Engineer: The target is a TPR-like protein from Basidiomycota.
Target sequence: MHECAKSRAVIYANLAACHLKLEDNAGAVKACNEALLDDPAYIKALHRRAQANETIGNWSSLSSALDDYKTLSQMHETPASLRATLRTKLQTLPPRIEEVGKKEKEEMMQKLKGVGDSVLGWFGLSTDNFKITQQEGGGSSIQFVPNQGTKK
Starting binder sequence: MSKSKKHKLKKIEFKLSLYKIQREFVKALLDFVLKQLDKLEKGKGKLSKKERKEKIKKLKIIAKILKKLVKKISKKIDKLKKKEKKVKS

Folding the sequences together gives this model.
Amino acid sequence: MHECAKSRAVIYANLAACHLKLEDNAGAVKACNEALLDDPAYIKALHRRAQANETIGNWSSLSSALDDYKTLSQMHETPASLRATLRTKLQTLPPRIEEVGKKEKEEMMQKLKGVGDSVLGWFGLSTDNFKITQQEGGGSSIQFVPNQGTKK
Amino acid sequence: MSKSKKHKLKKIEFKLSLYKIQREFVKALLDFVLKQLDKLEKGKGKLSKKERKEKIKKLKIIAKILKKLVKKISKKIDKLKKKEKKVKS
Repeated sequence: MHECAKSRAVIYANLAACHLKLEDNAGAVKACNEALLDDPAYIKALHRRAQANETIGNWSSLSSALDDYKTLSQMHETPASLRATLRTKLQTLPPRIEEVGKKEKEEMMQKLKGVGDSVLGWFGLSTDNFKITQQEGGGSSIQFVPNQGTKK
Repeated sequence: MSKSKKHKLKKIEFKLSLYKIQREFVKALLDFVLKQLDKLEKGKGKLSKKERKEKIKKLKIIAKILKKLVKKISKKIDKLKKKEKKVKS
């Protein structure tokens, strides 16, 4: 039972390495996930998943990579040769995650503007008629303001 | 609250912030479309009878699409809120 799970974990970890050589980072993450189901403390699978997620580079993937690097840094079994890399990643990833988060929010707003402009164009309007108000506590409120002058 | 739980919550909060902005935007657009539709169905205007019927038909299709989108986003938000509750418990 336990030996079968470790054998499957090694097979999936080797599959992940193949995906990395093919530059298929999503496939590498999927294979590492399977390996880590069978052996949650598999250092090679954790490190490969972190690297693949870091290369994918969106907010969610970078956050997952940081989690894996944190797990590795807390494990006594992690090779000393990896420790300097882990310290660097733990220092550099948090600000990068923040920057990518801002970029993803901006990209989403541009897509919404495109959709809104398509619909509002029928009425001679644009998303410039929408007012975005920051709320206390970090939320946002969106209000359509079709008229600059006095309403009735 | 543990460090691991804090990281999971931060990820959920980020996704929630994106979906909530999307939903508010789509709701505002839907509200505008529904108000225009109400005006056309009640009203007279400068449009011919044929032009008014065509515009009503198109706006009804757009409103239906926007309503489905609000529901889809709301389901995603509900799933994330349930996940958030599990992490906190």

Analyst: Every structure and every effect discussed here is computed, not measured: the effects rest on an interface score that comes from a structure prediction model.

Engineer: The first variant carries L18F and Q22M, both in the binder's first helix. The start has no pose reliable enough to say what L18 or Q22 touches. Is predicted binding to the target worse or better with this pair?

Analyst: Worse, by prediction, so the start remains the running best. The variant has no trustworthy pose either, so the contacts can't explain the drop. The pair makes position 18 bulkier and aromatic and swaps a polar side chain for a greasy one at 22, but nothing here separates the two edits.

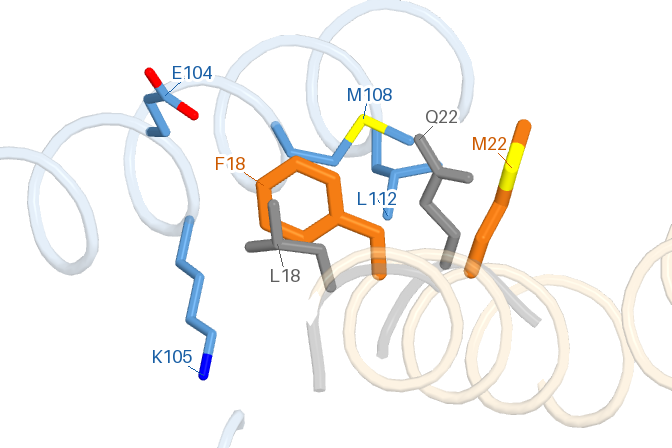
L18F and Q22M in close-up, with the old side chains gray, the new ones orange and the target's E104, K105, M108 and L112 blue. Throughout, dashed lines are the polar contacts of just the one model drawn; the discussion ignores those that don't recur across predictions.

Engineer: Next, K10R and L18M go into the start together. Both sit in the first helix, and neither old residue has a dependable contact to report. After these edits, does the predicted binding go down?

Analyst: No, it is predicted to go up instead, and this variant becomes the running best. The model now settles on a usable pose. R10 lies against the target's W59 and forms a salt bridge with its D67, while M18 rests on K105 and M108 of the target. Opposite charges suit the R10–D67 pairing, and a flexible, greasy methionine plausibly suits M108. The edits arrive together, so neither can claim the gain.

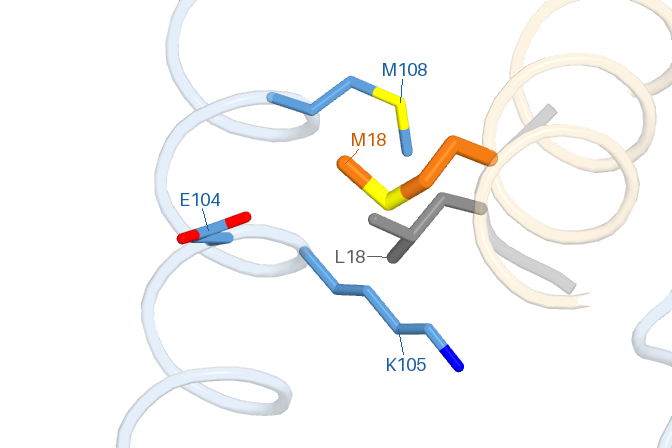
Close-up of L18M with the target's E104, K105 and M108.

Engineer: Now K3Q and E24I, again in the first helix. In the running best, K3 hydrogen-bonds to the target's Q74, and E24 lies against its I142. Were the binder to carry both, how would it fare relative to the running best?

Analyst: Likely better, according to the prediction, and both edits are carried forward. Q3 now hydrogen-bonds to the backbone of the target's D67 and to T71, and also rests against D67. I24 covers S141 and I142. An uncharged, greasy side chain is probably a better neighbor for I142 than a glutamate. Contacts shift nearby too: the binder's F25 and A28 reach the target's F144 and L29 reaches G116, while F25 leaves T127 and F130, and F32 leaves L125. The pair's gain can't be divided between its members.

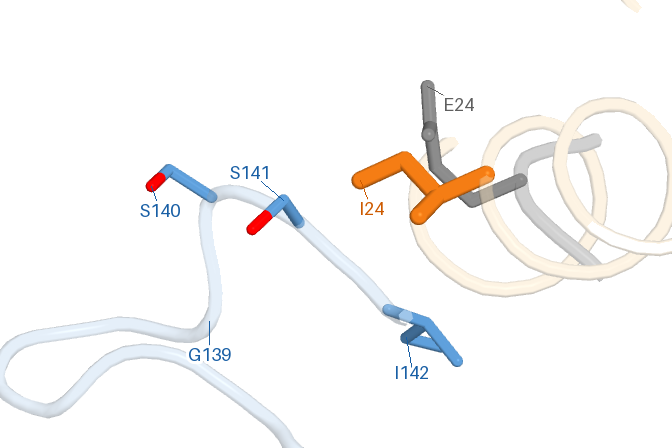
Close-up of E24I with the target's G139, S140, S141 and I142.

Engineer: The next variant has H7N and F25L. In the running best, H7 touches the target's S63 and S64 and hydrogen-bonds to S64. Further along the same helix, F25 sits against L112, G116 and F144 of the target. Evaluate the effect on predicted affinity.

Analyst: Predicted affinity decreases by a large margin, and the running best stands. The model loses its reliable pose, so no new contacts can be read for N7 or L25. F25 spans several greasy target residues, and leucine offers less surface there, which may contribute. How much is due to H7N remains open.

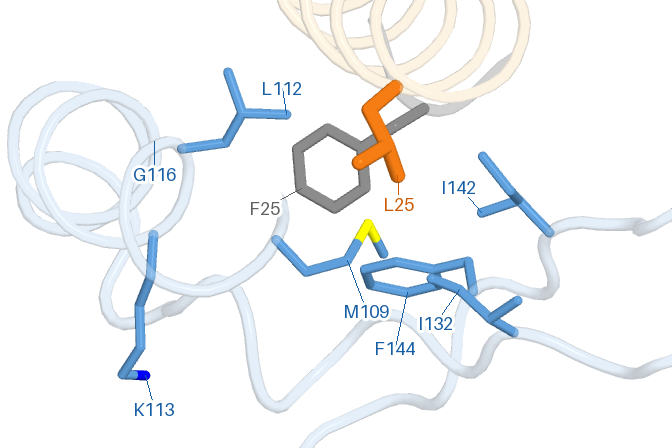
Close-up of F25L with the target's M109, L112, K113, G116, I132, I142 and F144.

Engineer: What about R10I with F14L? R10 holds the salt bridge with the target's D67, and F14 sits against W59, G101 and E104. Does this pair leave predicted binding unchanged?

Analyst: No, predicted binding goes down, and far down. The running best is kept. Once more the pose is no longer dependable, so neither I10 nor L14 has contacts worth quoting. The pair gives up a charge facing D67 and an aromatic ring facing W59, and either loss could matter. This variant can't say which one does.

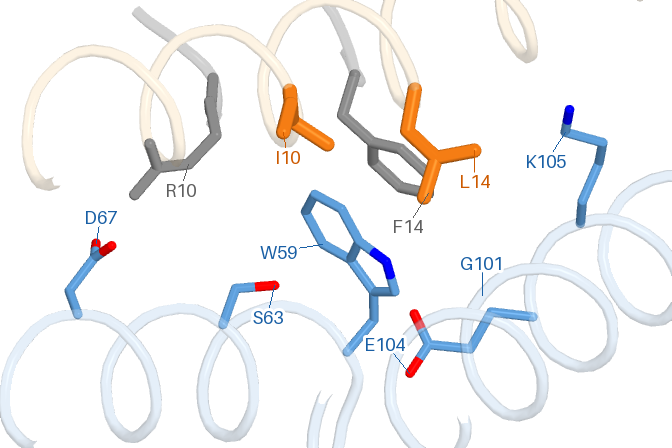
Close-up of R10I and F14L with the target's W59, S63, D67, G101, E104 and K105.

Engineer: Q36K is a single edit near the end of the first helix, where Q36 lies against the target's F123. How does it look for predicted binding?

Analyst: Poor: predicted binding deteriorates, and Q36 stays. K36 still lies against F123, so the local contact doesn't explain the result. Elsewhere, the binder's H7 loses its contacts with the target's S64, and F25 trades F144 for T127. K11 gains W59 and A28 gains I142. The added positive charge may be unwelcome beside an aromatic residue, but that is only a guess.

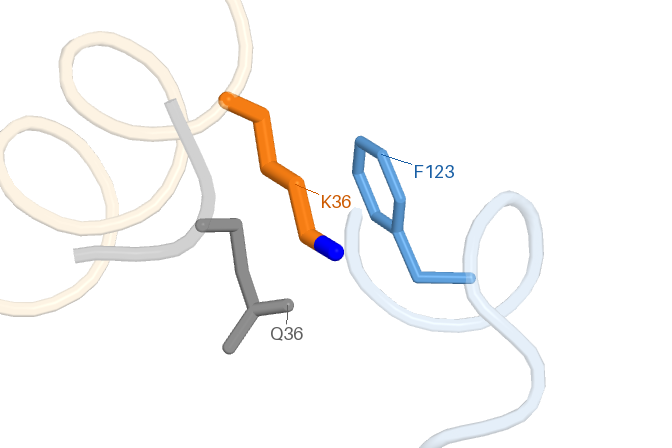
Close-up of Q36K with the target's F123.

Engineer: Then R10L and A28I. R10 still has its salt bridge with the target's D67, and A28 touches F144. Is predicted binding worse or better with both?

Analyst: Worse, on the model's account, so neither edit is kept. L10 only grazes the target's W59, and an uncharged side chain can't replace the salt bridge. I28 does find greasy neighbors in I132 and I142, yet the pair still loses ground overall. Nearby, the binder's I24 loses I142, while F25 swaps F144 for T127 and F32 gains L125. The lost charge pairing is a plausible reason, though A28I could also be to blame.

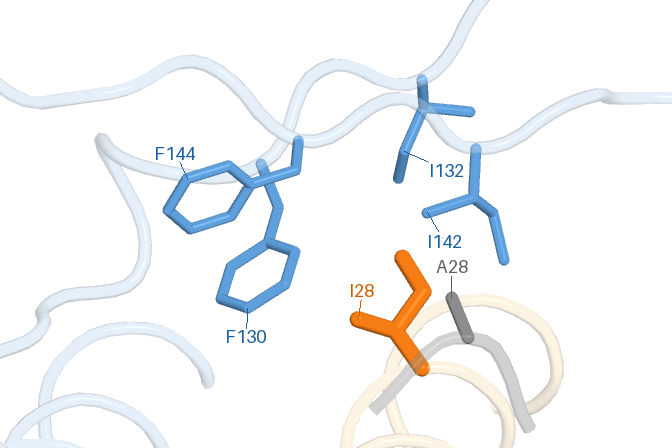
Close-up of A28I with the target's F130, I132, I142 and F144.

Engineer: F14Y is tried alone. F14 sits against the target's W59, G101 and E104. After this edit, is the predicted binding going down?

Analyst: No, it is predicted to go up, and Y14 joins the running best. The ring still lies against W59, and Y14 now hydrogen-bonds to the target's E104, although the G101 contact disappears. Tyrosine keeps the aromatic face and adds a polar hydroxyl, which probably suits a site that pairs a tryptophan with a glutamate.

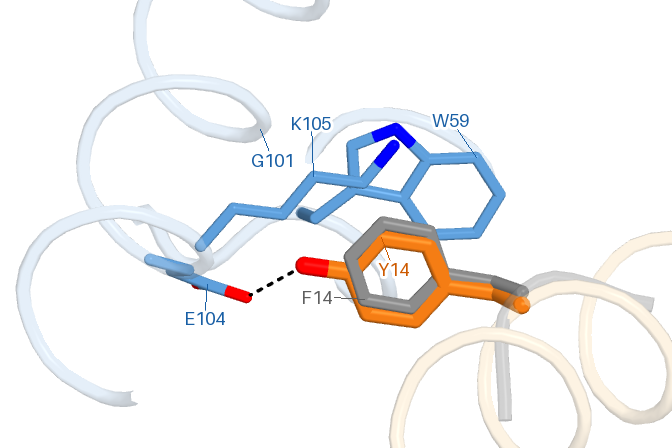
Close-up of F14Y with the target's W59, G101, E104 and K105.

Engineer: M18Y and F25W come next. M18 touches the target's E104, K105 and M108; F25 touches L112, G116 and F144. Were the binder to carry both, how would it fare relative to the running best?

Analyst: Likely far worse, by prediction, and the running best is unchanged. Y18 keeps only M108. W25 holds L112 and G116 and picks up T127, but loses F144. Around them, the binder's A28 also loses F144, and L29 loses both G116 and F144. Gains appear as well: Y14 reaches K105, S17 hydrogen-bonds to K105, and L59 in the second helix meets W122. The larger side chains may crowd this stretch, but the pair doesn't show which one does the harm.

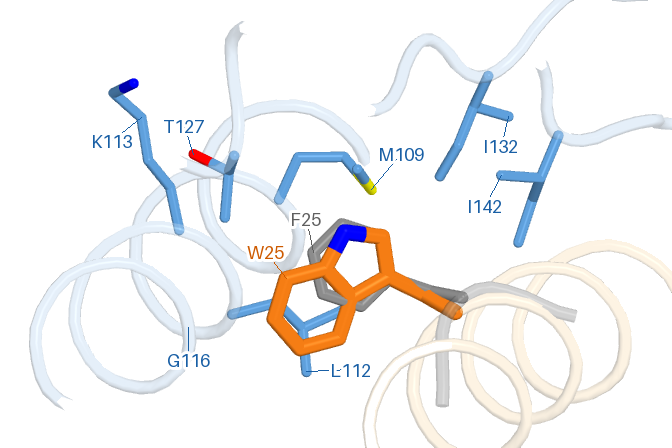
Close-up of F25W with the target's M109, L112, K113, G116, T127, I132 and I142.

Engineer: H7L is a single edit. In the current pose, H7 hydrogen-bonds to the target's D67 and rests against it. Evaluate the effect on predicted affinity.

Analyst: Predicted affinity increases, and L7 is carried forward. The hydrogen bond is gone, but L7 lies against both S63 and D67 of the target. The likely reading is that greasy coverage is worth more here than the histidine's polar contact.

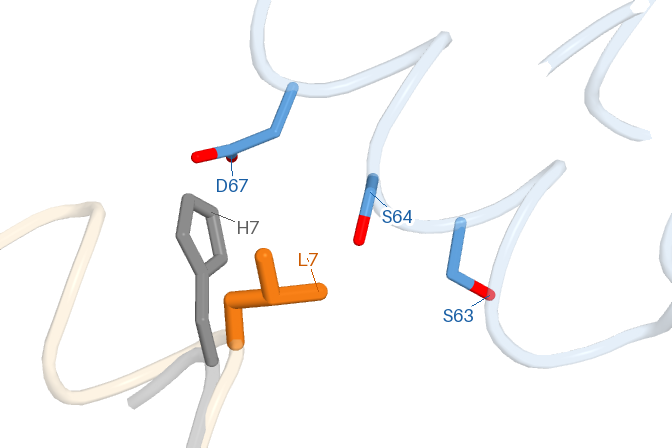
Close-up of H7L with the target's S63, S64 and D67.

Engineer: Now R10Q with A28V. In this running best R10 makes only faint contact with the target's W59, S63 and I97, and A28 touches I142 and F144. Does the pair leave predicted binding unchanged?

Analyst: Yes, it is predicted to be about the same, so the running best stands. Q10 makes a light contact with W59. V28 sits against F130 and I142 but gives up F144, and the binder's F25 loses I142. With R10 so loosely engaged in this pose, little charge pairing is left to lose, which may be why its removal costs so little.

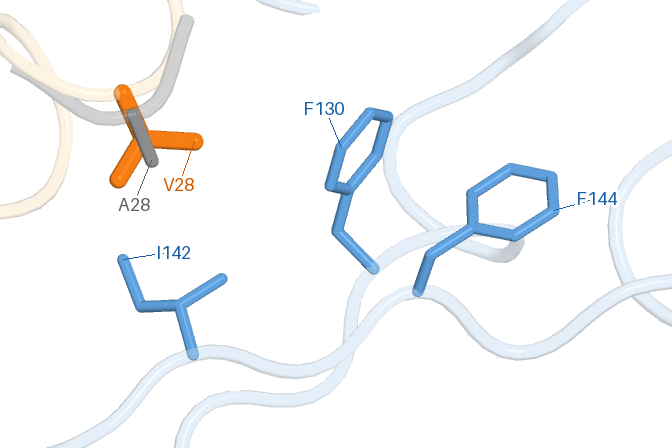
Close-up of A28V with the target's F130, I142 and F144.

Engineer: K58Q moves to the second helix, where K58 lies against the target's W122. How does it look for predicted binding?

Analyst: Unremarkable, with predicted binding about unchanged, so K58 stays. Q58 keeps the W122 contact. The positive charge itself seems to add little here.

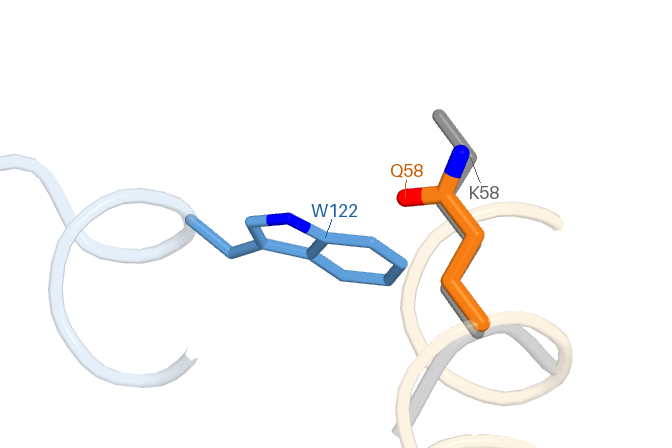
Close-up of K58Q with the target's W122.

Engineer: L47M and I62L are tried together. L47 sits in a loop with no steady target contact, while I62, in the second helix, touches the target's V119 and W122. Is predicted binding worse or better?

Analyst: Neither; it is predicted to be about the same, and the running best is retained. M47 still has no steady contact, and L62 keeps both V119 and W122. Each edit exchanges one greasy side chain for another, so a small effect is unsurprising.

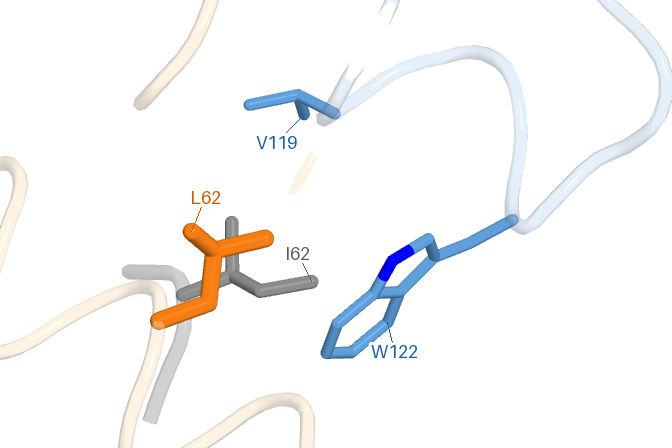
Close-up of I62L with the target's V119 and W122.

Engineer: L7V is a single edit at a position already changed once. L7 lies against the target's S63 and D67. After it, does the predicted binding go down?

Analyst: Yes, it is predicted to go down, and L7 is kept. V7 retains D67 but loses S63, and the binder's F25 loses I142. Valine is greasy too, but smaller, so reach probably matters here as well as polarity.

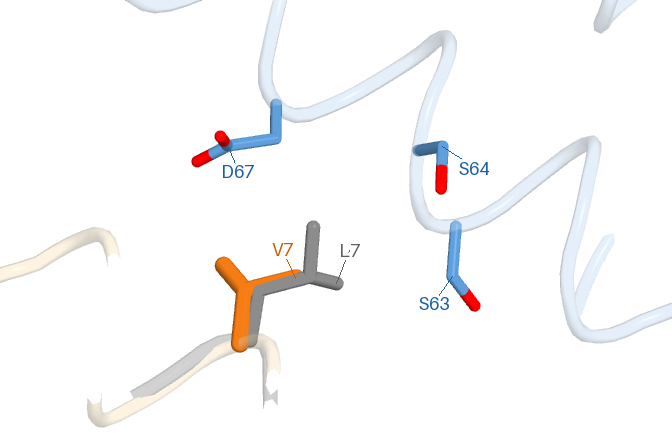
Close-up of L7V with the target's S63, S64 and D67.

Engineer: V26H, in the first helix, is paired with K55M, in the second. Neither V26 nor K55 has a steady contact with the target. How would this variant fare relative to the running best?

Analyst: Likely better, in the model's estimate, and both edits are carried forward. The new contacts are faint: H26 brushes the target's L112 and V115, and M55 brushes W122. Meanwhile the binder's A28 loses F144 and I62 loses V119. These contacts don't really explain the gain, and the edits aren't separated.

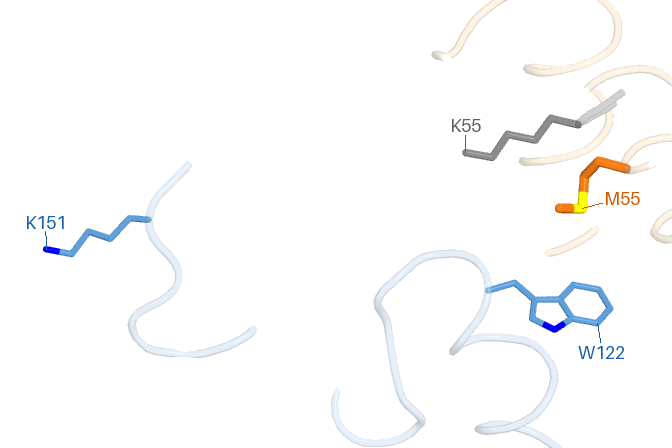
Close-up of K55M with the target's W122 and K151.

Engineer: D31R reverses a charge in the first helix, at a residue with no steady target contact. Evaluate the effect on predicted affinity.

Analyst: No discernible effect is predicted, so D31 stays. R31 has no steady contact either, which fits a side chain away from the interface.

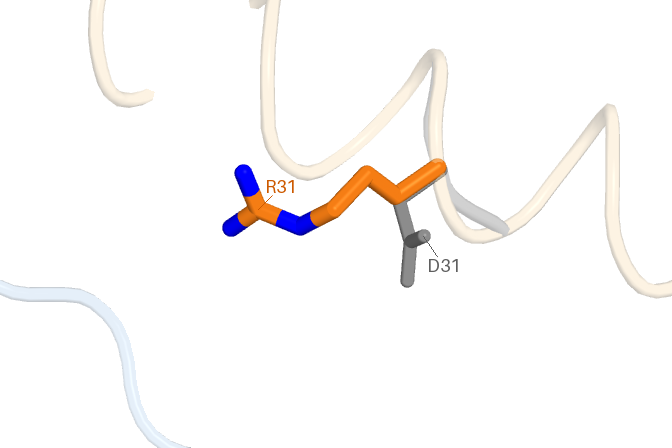
Close-up of D31R, with no target residue close enough to be drawn.

Engineer: And I62V, tried alone? I62 now touches the target's W122. Does it leave predicted binding unchanged?

Analyst: Yes, about unchanged by prediction, so I62 is retained. V62 touches both V119 and W122, so the smaller side chain still covers this spot.

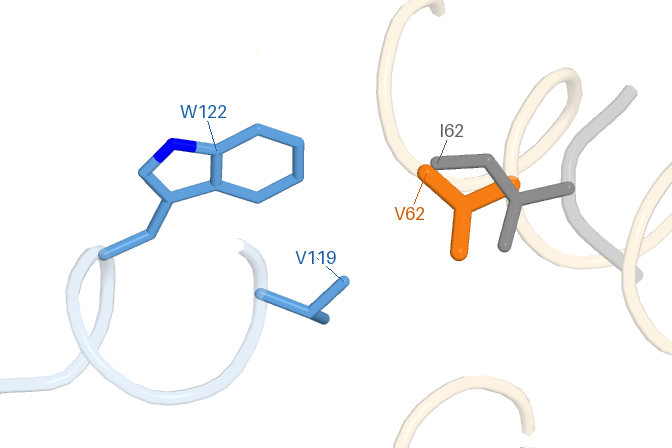
Close-up of I62V with the target's V119 and W122.

Engineer: Which design ends up as the overall best?

Analyst: The one that gained V26H and K55M, on top of K3Q, H7L, K10R, F14Y, L18M and E24I. It is predicted to bind far better than the start, with a confident modelled interface.
Final binder sequence: MSQSKKLKLRKIEYKLSMYKIQRIFHKALLDFVLKQLDKLEKGKGKLSKKERKEMIKKLKIIAKILKKLVKKISKKIDKLKKKEKKVKS

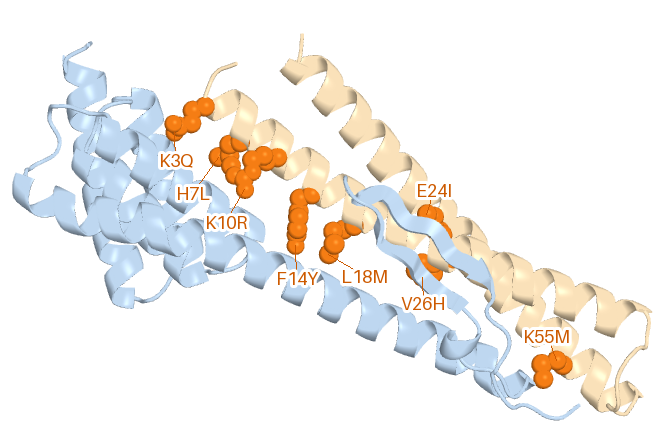
The whole final complex, with the target pale blue, the binder pale orange and the side chains that differ from the start shown as orange spheres.

Engineer: So what does this target want from a binder?

Analyst: The predictions favor a first helix that carries most of the interface. Near its start, position 7 wants leucine: histidine and valine each fare worse in single-edit comparisons. Glutamine at 3 reaches the target's D67 and T71, but it came in with E24I, so its own share is unknown. At 14, tyrosine is favored over phenylalanine, combining a ring against W59 with a hydrogen bond to E104.

Further along, the target's M108, L112 and I142 call for greasy side chains. Methionine at 18, isoleucine at 24 and phenylalanine at 25 serve in the best design. Avoid resizing F25 without testing it alone: both leucine and tryptophan appear there in much weaker pairs. Aromatics at 18 also appear only in losing pairs. Keep glutamine at 36, since lysine alone is predicted to hurt.

Engineer: And the less certain positions?

Analyst: Arginine at 10 is a reasonable choice, not a proven need. Replacing it accompanies losses in two pairs, but R10Q with A28V is neutral. In the second helix, 58 and 62 meet W122 and tolerate the changes tried: lysine or glutamine at 58, and isoleucine or valine at 62, with leucine also neutral there alongside L47M. Histidine at 26 and methionine at 55 help as a pair, for reasons the contacts leave unclear. Testing them separately would be the most useful next comparison.